# Antibody changes against translation initiation factor IF-5A: predicted effects on binding

The target is translation initiation factor IF-5A from an unclassified member of the Diapherotrites.

Target sequence: MSDFKYVSANSCKEGSIIEIEGFPCKITSAEHSKPGKHGAAKIRFVGVDVFSDRKYNLVAASGDELKTPIIARGNAQVVANLGSTYQLMDLTTYETFEAPIPKEQDLVSKITNGCEVEYIRDDDKVRVLRTK

Starting antibody Fv, heavy chain (HC) and light chain (LC), each numbered sequentially: VH: QVQLQQSDAELVKPGASVKISCKASGYISQRYEMHWVKQKPEQGLEWIGYISLYVGSAKYNEKFKGKATLTADKSSSTAYMQLNSLTSEDSAVYFCKMLPKDYWGQGTTLTVSS VL: DIVMTQSQKFMSTSLGNRVSVTCKASQNIYDVIAWFQQKPGQSPKTLIYSASKRHSGVPDRFTGSGSGTDFTLTINNVQSEDLAEYFCQQEVRAPHTFGGGTKLEIK

Backbone model:
Amino acid sequence: MSDFKYVSANSCKEGSIIEIEGFPCKITSAEHSKPGKHGAAKIRFVGVDVFSDRKYNLVAASGDELKTPIIARGNAQVVANLGSTYQLMDLTTYETFEAPIPKEQDLVSKITNGCEVEYIRDDDKVRVLRTK
Amino acid sequence: QVQLQQSDAELVKPGASVKISCKASGYISQRYEMHWVKQKPEQGLEWIGYISLYVGSAKYNEKFKGKATLTADKSSSTAYMQLNSLTSEDSAVYFCKMLPKDYWGQGTTLTVSS
Amino acid sequence: DIVMTQSQKFMSTSLGNRVSVTCKASQNIYDVIAWFQQKPGQSPKTLIYSASKRHSGVPDRFTGSGSGTDFTLTINNVQSEDLAEYFCQQEVRAPHTFGGGTKLEIK
Repeated sequence: MSDFKYVSANSCKEGSIIEIEGFPCKITSAEHSKPGKHGAAKIRFVGVDVFSDRKYNLVAASGDELKTPIIARGNAQVVANLGSTYQLMDLTTYETFEAPIPKEQDLVSKITNGCEVEYIRDDDKVRVLRTK
Repeated sequence: QVQLQQSDAELVKPGASVKISCKASGYISQRYEMHWVKQKPEQGLEWIGYISLYVGSAKYNEKFKGKATLTADKSSSTAYMQLNSLTSEDSAVYFCKMLPKDYWGQGTTLTVSS
Repeated sequence: DIVMTQSQKFMSTSLGNRVSVTCKASQNIYDVIAWFQQKPGQSPKTLIYSASKRHSGVPDRFTGSGSGTDFTLTINNVQSEDLAEYFCQQEVRAPHTFGGGTKLEIK
């Protein structure tokens, strides 16, 4: 169950989160163009899925409203390494949940039981972003 | 500007199925969602679900899973809602509504009579 | 499910007055709310989207305000054509629930 809102394409810039092909993407580039005097102003977005790191592209008219997922962010303590996942406890709500072991080896090497991590979550997807 | 044109009123027997259409005209962004809404006479509005042509998927209110099936034809800018196993409780006006900016269709009256 | 509550089912006013129609969400919906006007025998017409953005062609005497859980549609200088029912809808999370409606009467 995901939350969404609409935001004007003109207000979306590098770092914004927009939905591209159904995936929550962080914008890495936004190239503005106007093809000739008869064409509407366009924006070419390149974004990276915040959970998978896959790249996606979107072309929108500058006046379009874009669907923007609202991604939950939090800080958690690593309670245990369960082998394929970490067991985390959110430091505000005290909810416990599992998160996949990150692909980034330099991040994994920093994670130990008891450390604090920043994470993102959308419905059943979770990703550890960094240690604190 | 966007306009939505729905198919004509339907009179059907219980147990039948019906397919209501909603055709969008004007410039249609590939990111639009077509939502469907039920209103029984002199009653409030009930959200049925939506379909995204861009993603190609539909989302449903749990109450309408199994009752409603949402499809769309991108080439004709037309969305469809099929209602199955009709009963008198399905008699209502059904609206399509396009997001973003909530453009409404004119409504399609469905009467299920025994 | 997010419950949208319009506590006033009926409101009565006079021409030229200011009225406020309220809508309360059971959970935070940010600014992801729309307001609709429905006249007898007609389809709904969008007045406000994203809590405060006026839809094309809607008179500026209609304004929307609020964020989070408490929202208001304000009608300034009420006109005879404003006789209608007014609905809110949250569009942040499925199912996209509607308020129960507020019927505005003009005496």

The structures and binding effects described here all come from structure-based computation, and none has been measured.

## Trial 1: HC S29T and LC Y30D

Both changes fall in first CDR loops. In the starting design, HC S29 only grazes target D64, while LC Y30 lays its ring against target I70. Would the variant carrying HC S29T and LC Y30D hurt the binder's grip on the target?

Yes, it is predicted to weaken binding by a wide margin, so the starting design remains the best design so far. The model finds no dependable placement for the variant, which leaves no new contacts to read. A likely factor is that aspartate, small and charged, offers the greasy I70 much less than a tyrosine ring does, though the pair was tested together.

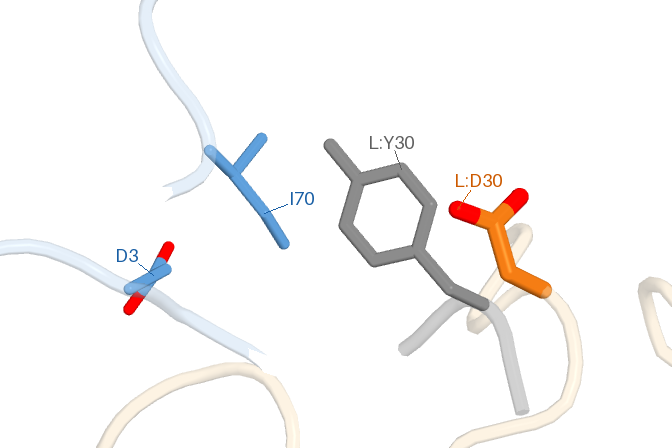
LC Y30D in close-up, with the old side chain in gray, the new one in orange and target residues D3 and I70 in blue. Only one of the repeated predictions is pictured each time, with dashes for its possible hydrogen bonds; the description keeps to bonds found in a majority of the models.

## Trial 2: LC Y30K and LC V92P

LC Y30 still rests on target I70. LC V92, in the third light-chain loop, packs against target D3 and pairs with target F4, backbone to backbone. In a hypothetical where the best design so far acquires Y30K and V92P, which direction would binding move?

Downward, most likely, and a long way. The starting design is kept. Once again the variant has no trustworthy pose. Proline has no backbone N–H, which may put the backbone pairing at risk, and lysine gives up the ring at position 30. The trial cannot divide the blame.

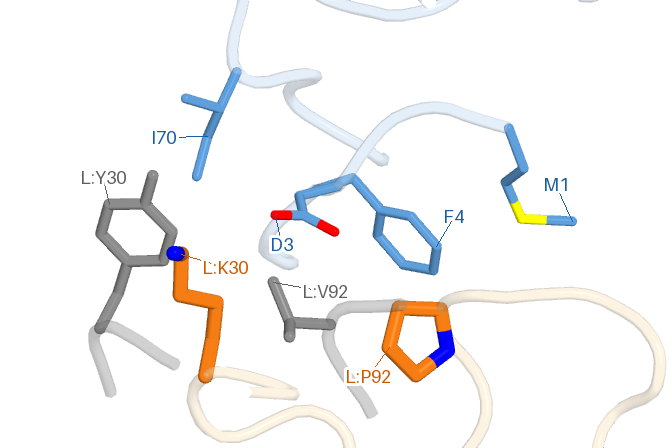
LC V92P and LC Y30K in close-up, with target residues M1, D3, F4 and I70.

## Trial 3: LC Y30V

Here position 30 changes alone. The tyrosine's contact is with target I70, and valine is also hydrophobic. Consider Y30V: does it raise, lower, or preserve binding to the target?

It lowers it, with a large predicted drop, and the starting design stays in place. No reliable pose emerges for this variant either. Since valine is uncharged, charge cannot be the whole story at this position. The likelier loss is the size and aromatic surface of tyrosine.

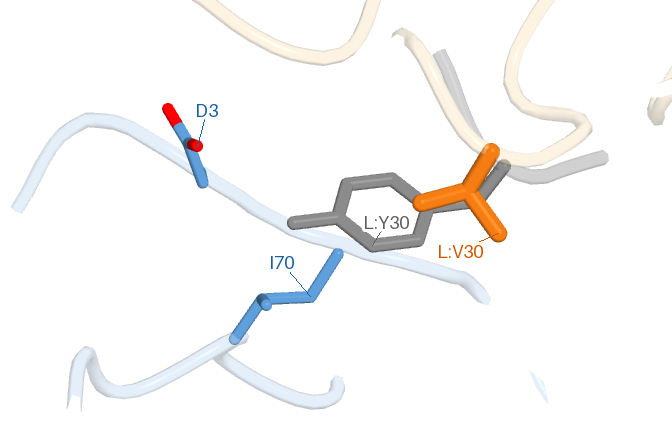
LC Y30V in close-up, with target residues D3 and I70.

## Trial 4: LC V92T and LC A94Y

LC V92 packs on target D3 and holds the backbone pairing with target F4. Two residues along, LC A94 makes only slight contact with target M1. Would you expect V92T and A94Y together to destabilise the binder–target complex?

No, the complex is likely stabilised, a plain predicted gain, and this variant becomes the best design so far. T92 keeps the backbone pairing, and its side chain adds a hydrogen bond to the backbone of F4. Y94 packs on M1 and F4 and hydrogen-bonds to target K67. LC Y30 now also packs on and hydrogen-bonds to D3. There are costs: HC E33 loses its hydrogen bond to target Y6 and lies near target E19, a like charge, while HC Y50 loses its hydrogen bond to K67. The added polar and aromatic contacts probably outweigh these, but the two changes share the credit.

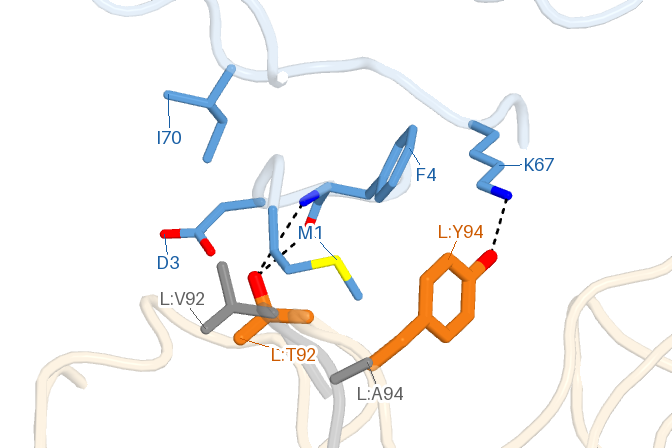
LC V92T and LC A94Y in close-up, with target residues M1, D3, F4, K67 and I70.

## Trial 5: LC D31E and LC T92S

LC D31 has a marginal contact with target K5. LC T92 bonds to target F4 through both its backbone and its side chain. Would the variant with D31E and T92S hurt the binder's grip on the target?

Yes, it is predicted to weaken binding severely, and the design from trial 4 is retained. Yet S92 keeps both bonds to F4, and the only listed loss is the faint touch at position 31, where E31 has no lasting contact. The contacts do not explain so large a fall.

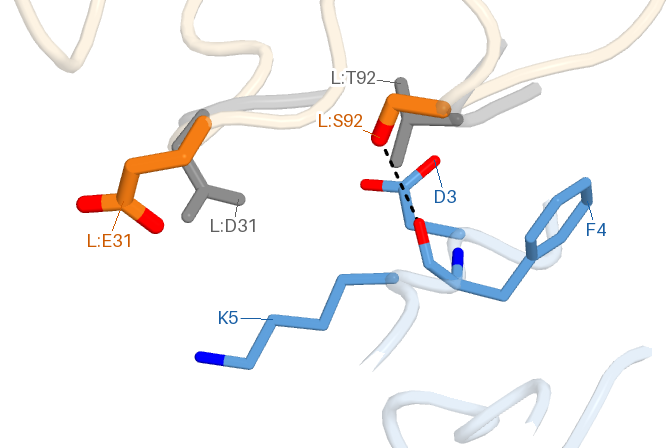
LC T92S and LC D31E in close-up, with target residues D3, F4 and K5.

## Trial 6: HC V55L and LC V32T

HC V55, in the second heavy-chain loop, just reaches target E21. LC V32, in the first light-chain loop, packs on target K5 and Y6. In a hypothetical where the best design so far acquires both V55L and V32T, which direction would binding move?

Upward, most likely, by a plain margin, and the variant is carried forward. L55 now packs on E21. T32 still packs on Y6, gives up K5, and gains a side-chain hydrogen bond to the backbone of F4. Nearby, LC T92 packs on D3, while LC Y30 loses its hydrogen bond to D3. A longer side chain at 55 and a hydroxyl at 32 both plausibly help, but their shares cannot be separated.

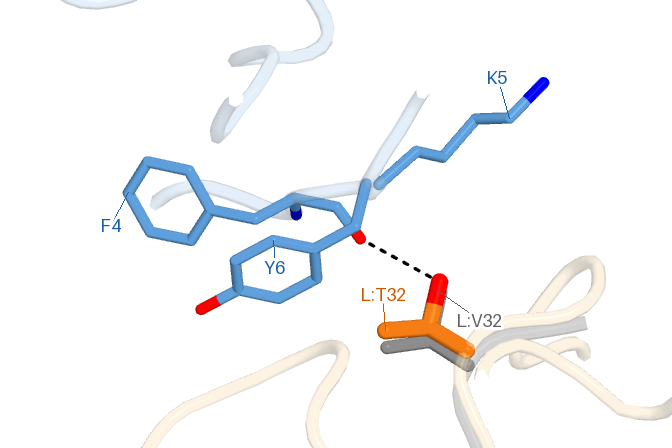
LC V32T in close-up, with target residues F4, K5 and Y6.

## Trial 7: HC K101R and LC T92V

HC K101, in the third heavy-chain loop, packs on target E65 and hydrogen-bonds through its side chain to the backbone of target G63. LC T92 packs on D3 and keeps its backbone pairing with F4. Consider K101R with T92V: does the pair raise, lower, or preserve binding to the target?

It lowers it, plainly though not drastically, so the design from trial 6 stands. R101 and V92 reproduce every contact listed for the residues they replace. The contacts therefore give no reason for the decline.

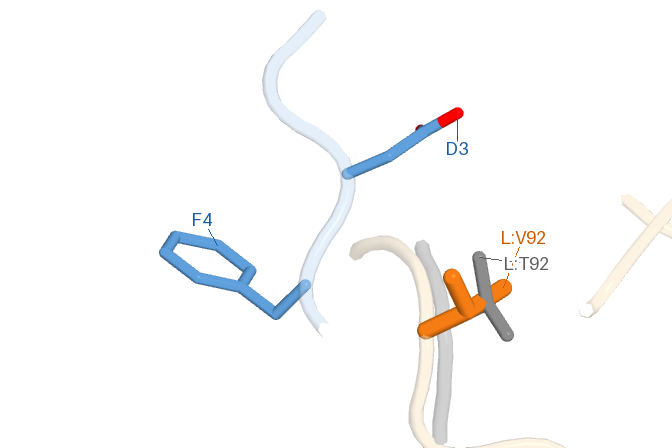
LC T92V in close-up, with target residues D3 and F4.

## Trial 8: HC K101E and LC T92H

The same two positions change again, from the same starting contacts: K101 with E65 and the G63 backbone, T92 with D3 and F4. Would you expect K101E and T92H to destabilise the binder–target complex?

Yes, the complex is likely destabilised, and heavily. The design from trial 6 is still the one to build on. The prediction does not settle on a pose. One probable contributor is charge, since K101E would set a negative side chain near target E65, also negative.

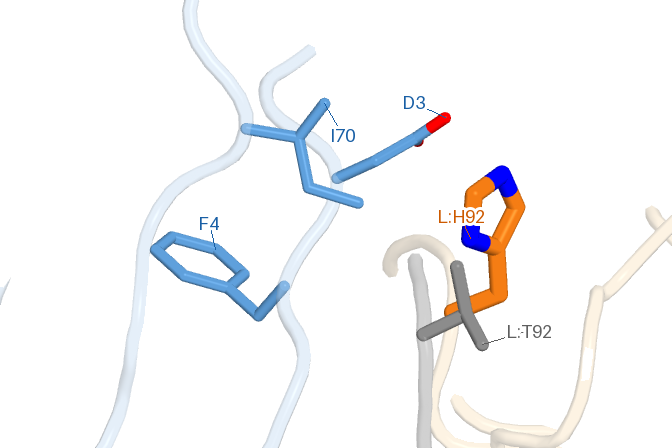
LC T92H in close-up, with the variant laid onto the earlier design's pose and target residues D3, F4 and I70 shown.

## Trial 9: HC P100S and LC Y30E

HC P100 packs on target Y6 and E65. LC Y30 now packs on D3, K5 and I70. Would the variant with P100S and Y30E hurt the binder's grip on the target?

Yes, binding is predicted to weaken greatly, and the design from trial 6 is kept. No pose can be relied on. Both changes swap a largely nonpolar surface for a more polar one, and position 30 again loses its ring, which may be why the fit suffers.

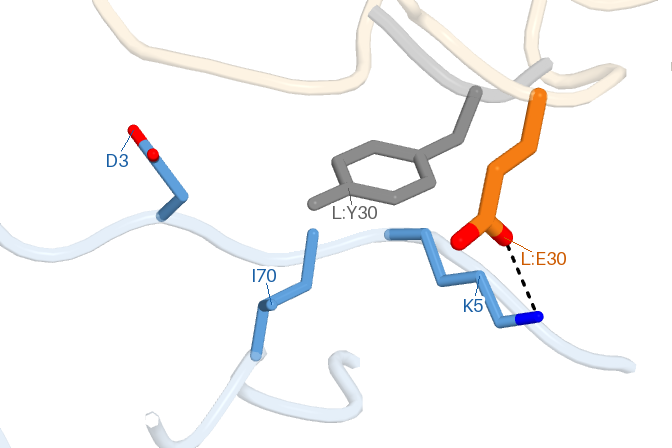
LC Y30E in close-up, with target residues D3, K5 and I70.

## Trial 10: HC Q30K

HC Q30, in the first heavy-chain loop, has no lasting contact with the target. In a hypothetical where the best design so far acquires Q30K, which direction would binding move?

Downward, most likely, by a plain amount, so the change is not carried forward. K30 finds no lasting contact either. The losses lie elsewhere: HC R31 and HC K101 drop their hydrogen bonds to the backbones of E65 and G63, and HC Y54 no longer packs on E21. A second positive charge beside R31 may disturb this region.

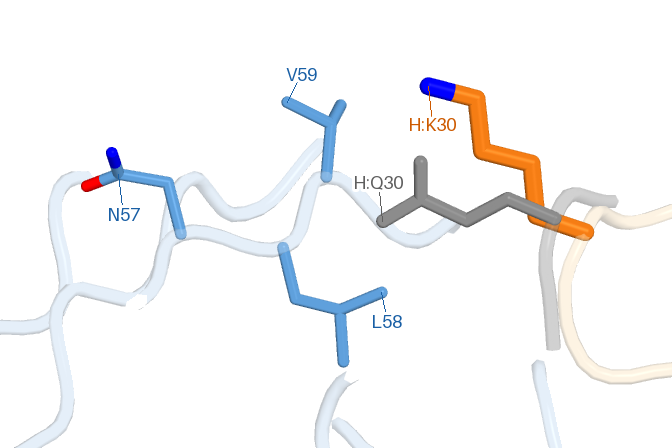
HC Q30K in close-up, with target residues N57, L58 and V59.

## Trial 11: HC Y50E and LC T32F

HC Y50 barely meets target K67. LC T32 packs on Y6 and hydrogen-bonds through its side chain to the backbone of F4. Consider Y50E with T32F: does the pair raise, lower, or preserve binding to the target?

It lowers it, by a large predicted margin, and the design from trial 6 remains the best so far. The variant lacks a dependable pose. Phenylalanine has no polar group with which to replace threonine's side-chain bond, a likely part of the cost, though the role of Y50E is unresolved.

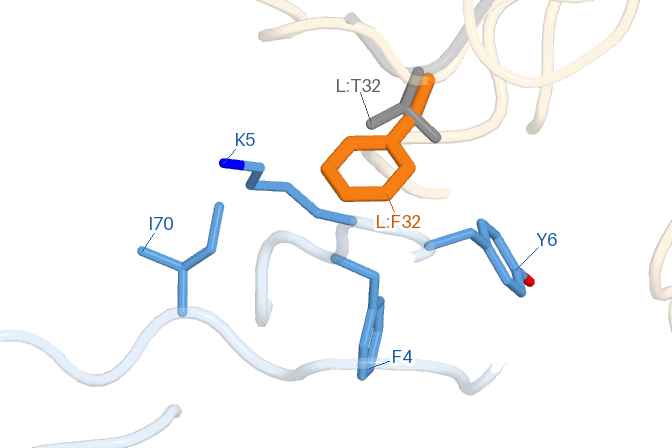
LC T32F in close-up, with the variant laid onto the earlier design's pose and target residues F4, K5, Y6 and I70 shown.

## Trial 12: HC L55Y and LC T92H

HC L55 packs on E21. LC T92 packs on D3 and pairs with the F4 backbone. Would you expect L55Y and T92H to destabilise the binder–target complex?

Yes, the complex is likely destabilised, again by a wide margin, and nothing is carried forward. Locally the picture looks sound: Y55 still packs on E21, and H92 keeps its contacts while adding a side-chain hydrogen bond to the F4 backbone. However, HC Y54 loses its packing on E21, and LC T32 loses its bond to the F4 backbone. Those losses may contribute, but they hardly account for the size of the drop.

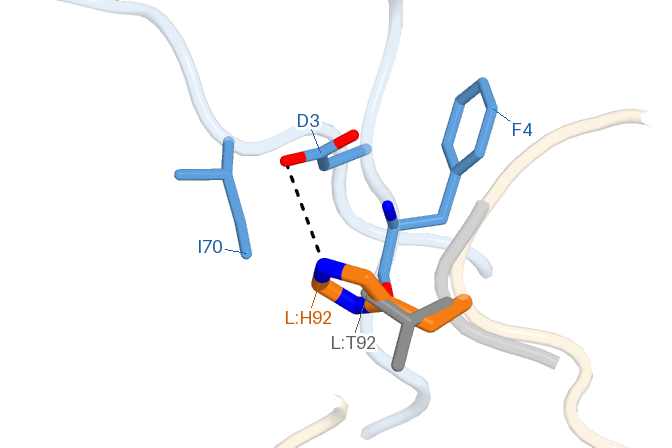
LC T92H in close-up, with target residues D3, F4 and I70.

## Trial 13: LC Y49H

LC Y49 is a framework residue, outside the CDR loops, that packs on target E65. Would the Y49H variant hurt the binder's grip on the target?

Yes, it is predicted to weaken binding plainly, and tyrosine stays. H49 also packs on E65, so the listed contacts do not separate the two. Histidine's smaller ring may simply cover less surface.

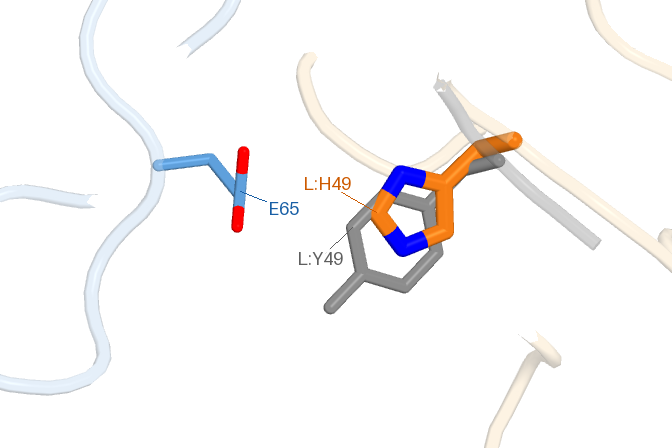
LC Y49H in close-up, with target residue E65.

## Trial 14: HC R31N

HC R31 forms a salt bridge with target D64, packs on D64 and L66, and hydrogen-bonds to the backbone of E65. In a hypothetical where the best design so far acquires R31N, which direction would binding move?

Upward, most likely, by a plain margin, and N31 joins the best design so far. N31 itself only packs on target L58. Its neighbours gain more: the side chains of HC S29 and HC Q30 hydrogen-bond to the backbones of V59 and N57, and HC Y32 hydrogen-bonds to D64. HC Y54 loses its packing on E21, and LC T92 its packing on D3. A smaller, neutral residue may let the loop settle closer, repaying the lost salt bridge.

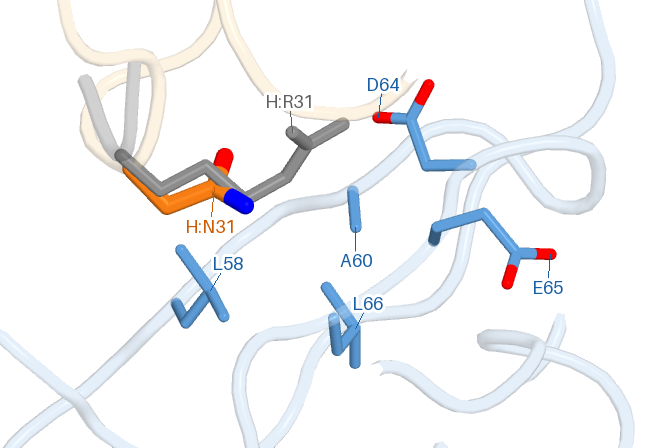
HC R31N in close-up, with target residues L58, A60, D64, E65 and L66.

## Trial 15: HC Q30M and LC T32N

HC Q30 now packs on L58 and hydrogen-bonds to the N57 backbone. LC T32 packs on Y6 and bonds to the F4 backbone. Consider Q30M with T32N: does the pair raise, lower, or preserve binding to the target?

It lowers it, by a large predicted margin, so the design from trial 14 is kept. M30 packs on L58 but, lacking a suitable polar group, loses the bond to N57. N32 bonds to the backbones of F4 and Y6 and packs on K5. Around it, LC Y30 loses its contacts with D3, and LC T92 its side-chain bond to F4. New packing by HC L99 on Y6 and by T92 on D3 evidently does not compensate.

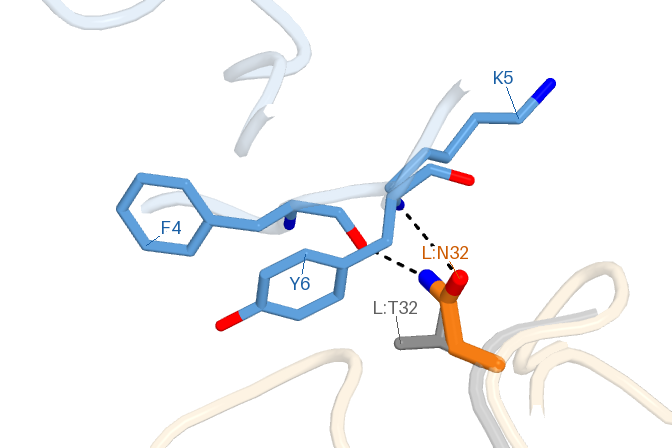
LC T32N in close-up, with target residues F4, K5 and Y6.

## Trial 16: HC Q30K

This change returns, now with N31 beside it instead of R31. Q30 packs on L58 and bonds to the N57 backbone. Would you expect Q30K to destabilise the binder–target complex?

No, complex stability likely stays about the same, and Q30 is retained. K30 keeps both contacts and adds packing and a salt bridge with E21, but HC S29 loses its hydrogen bond to the V59 backbone. The gain and the loss may roughly cancel.

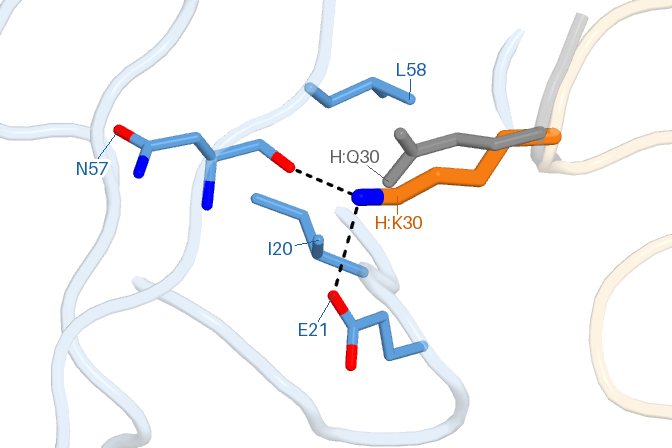
HC Q30K in close-up, with target residues I20, E21, N57 and L58.

## The best design overall

The best design is the one from trial 14, carrying HC V55L, HC R31N, LC V32T, LC V92T and LC A94Y. Its binding is predicted to be far better than that of the starting design.

Final sequence: VH: QVQLQQSDAELVKPGASVKISCKASGYISQNYEMHWVKQKPEQGLEWIGYISLYLGSAKYNEKFKGKATLTADKSSSTAYMQLNSLTSEDSAVYFCKMLPKDYWGQGTTLTVSS VL: DIVMTQSQKFMSTSLGNRVSVTCKASQNIYDTIAWFQQKPGQSPKTLIYSASKRHSGVPDRFTGSGSGTDFTLTINNVQSEDLAEYFCQQETRYPHTFGGGTKLEIK

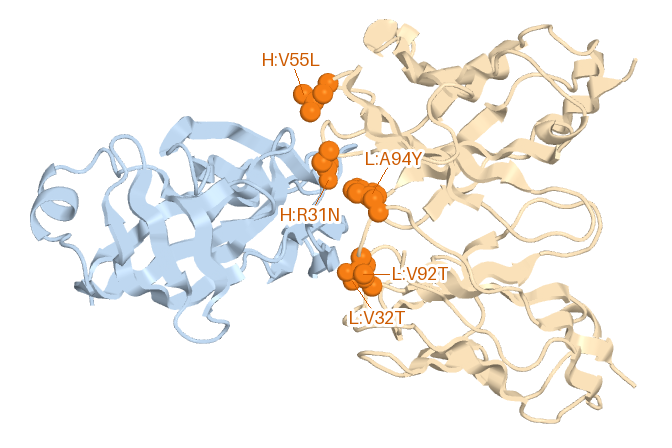
The whole final complex, with the target in pale blue, the binder in pale orange and the side chains that differ from the start as orange spheres.

## What this target wants from a binder

Along target residues 1 to 6, the predictions favor a tyrosine at LC 30, which reaches D3, K5 and I70. Valine alone is predicted to cost a great deal there, and aspartate, lysine and glutamate fared no better in paired trials. Threonine suits LC 32 and LC 92, where its small polar side chain can bond to the F4 backbone. The alternatives tried at both positions did worse, but always alongside another change, so that preference is tentative. Y94 adds ring packing and a bond to K67, and LC R93 offers a salt bridge to D3, though it was never varied.

Around target E65, the predictions favor keeping LC Y49, and more tentatively HC P100 and HC K101. Acidic E65 gives good reason to avoid a negative charge at HC 101.

Along target residues 57 to 64, a small neutral asparagine at HC 31 is favored over arginine, even at the price of a salt bridge. At HC 30, glutamine works, and lysine appears equally acceptable beside N31 but not beside R31. Leucine at HC 55 looks useful against E21, with its share of the gain unproven.

The broader lesson is to match side chains to their surroundings and to watch the neighbours. Several changes preserved their own contacts and were still predicted to bind less well.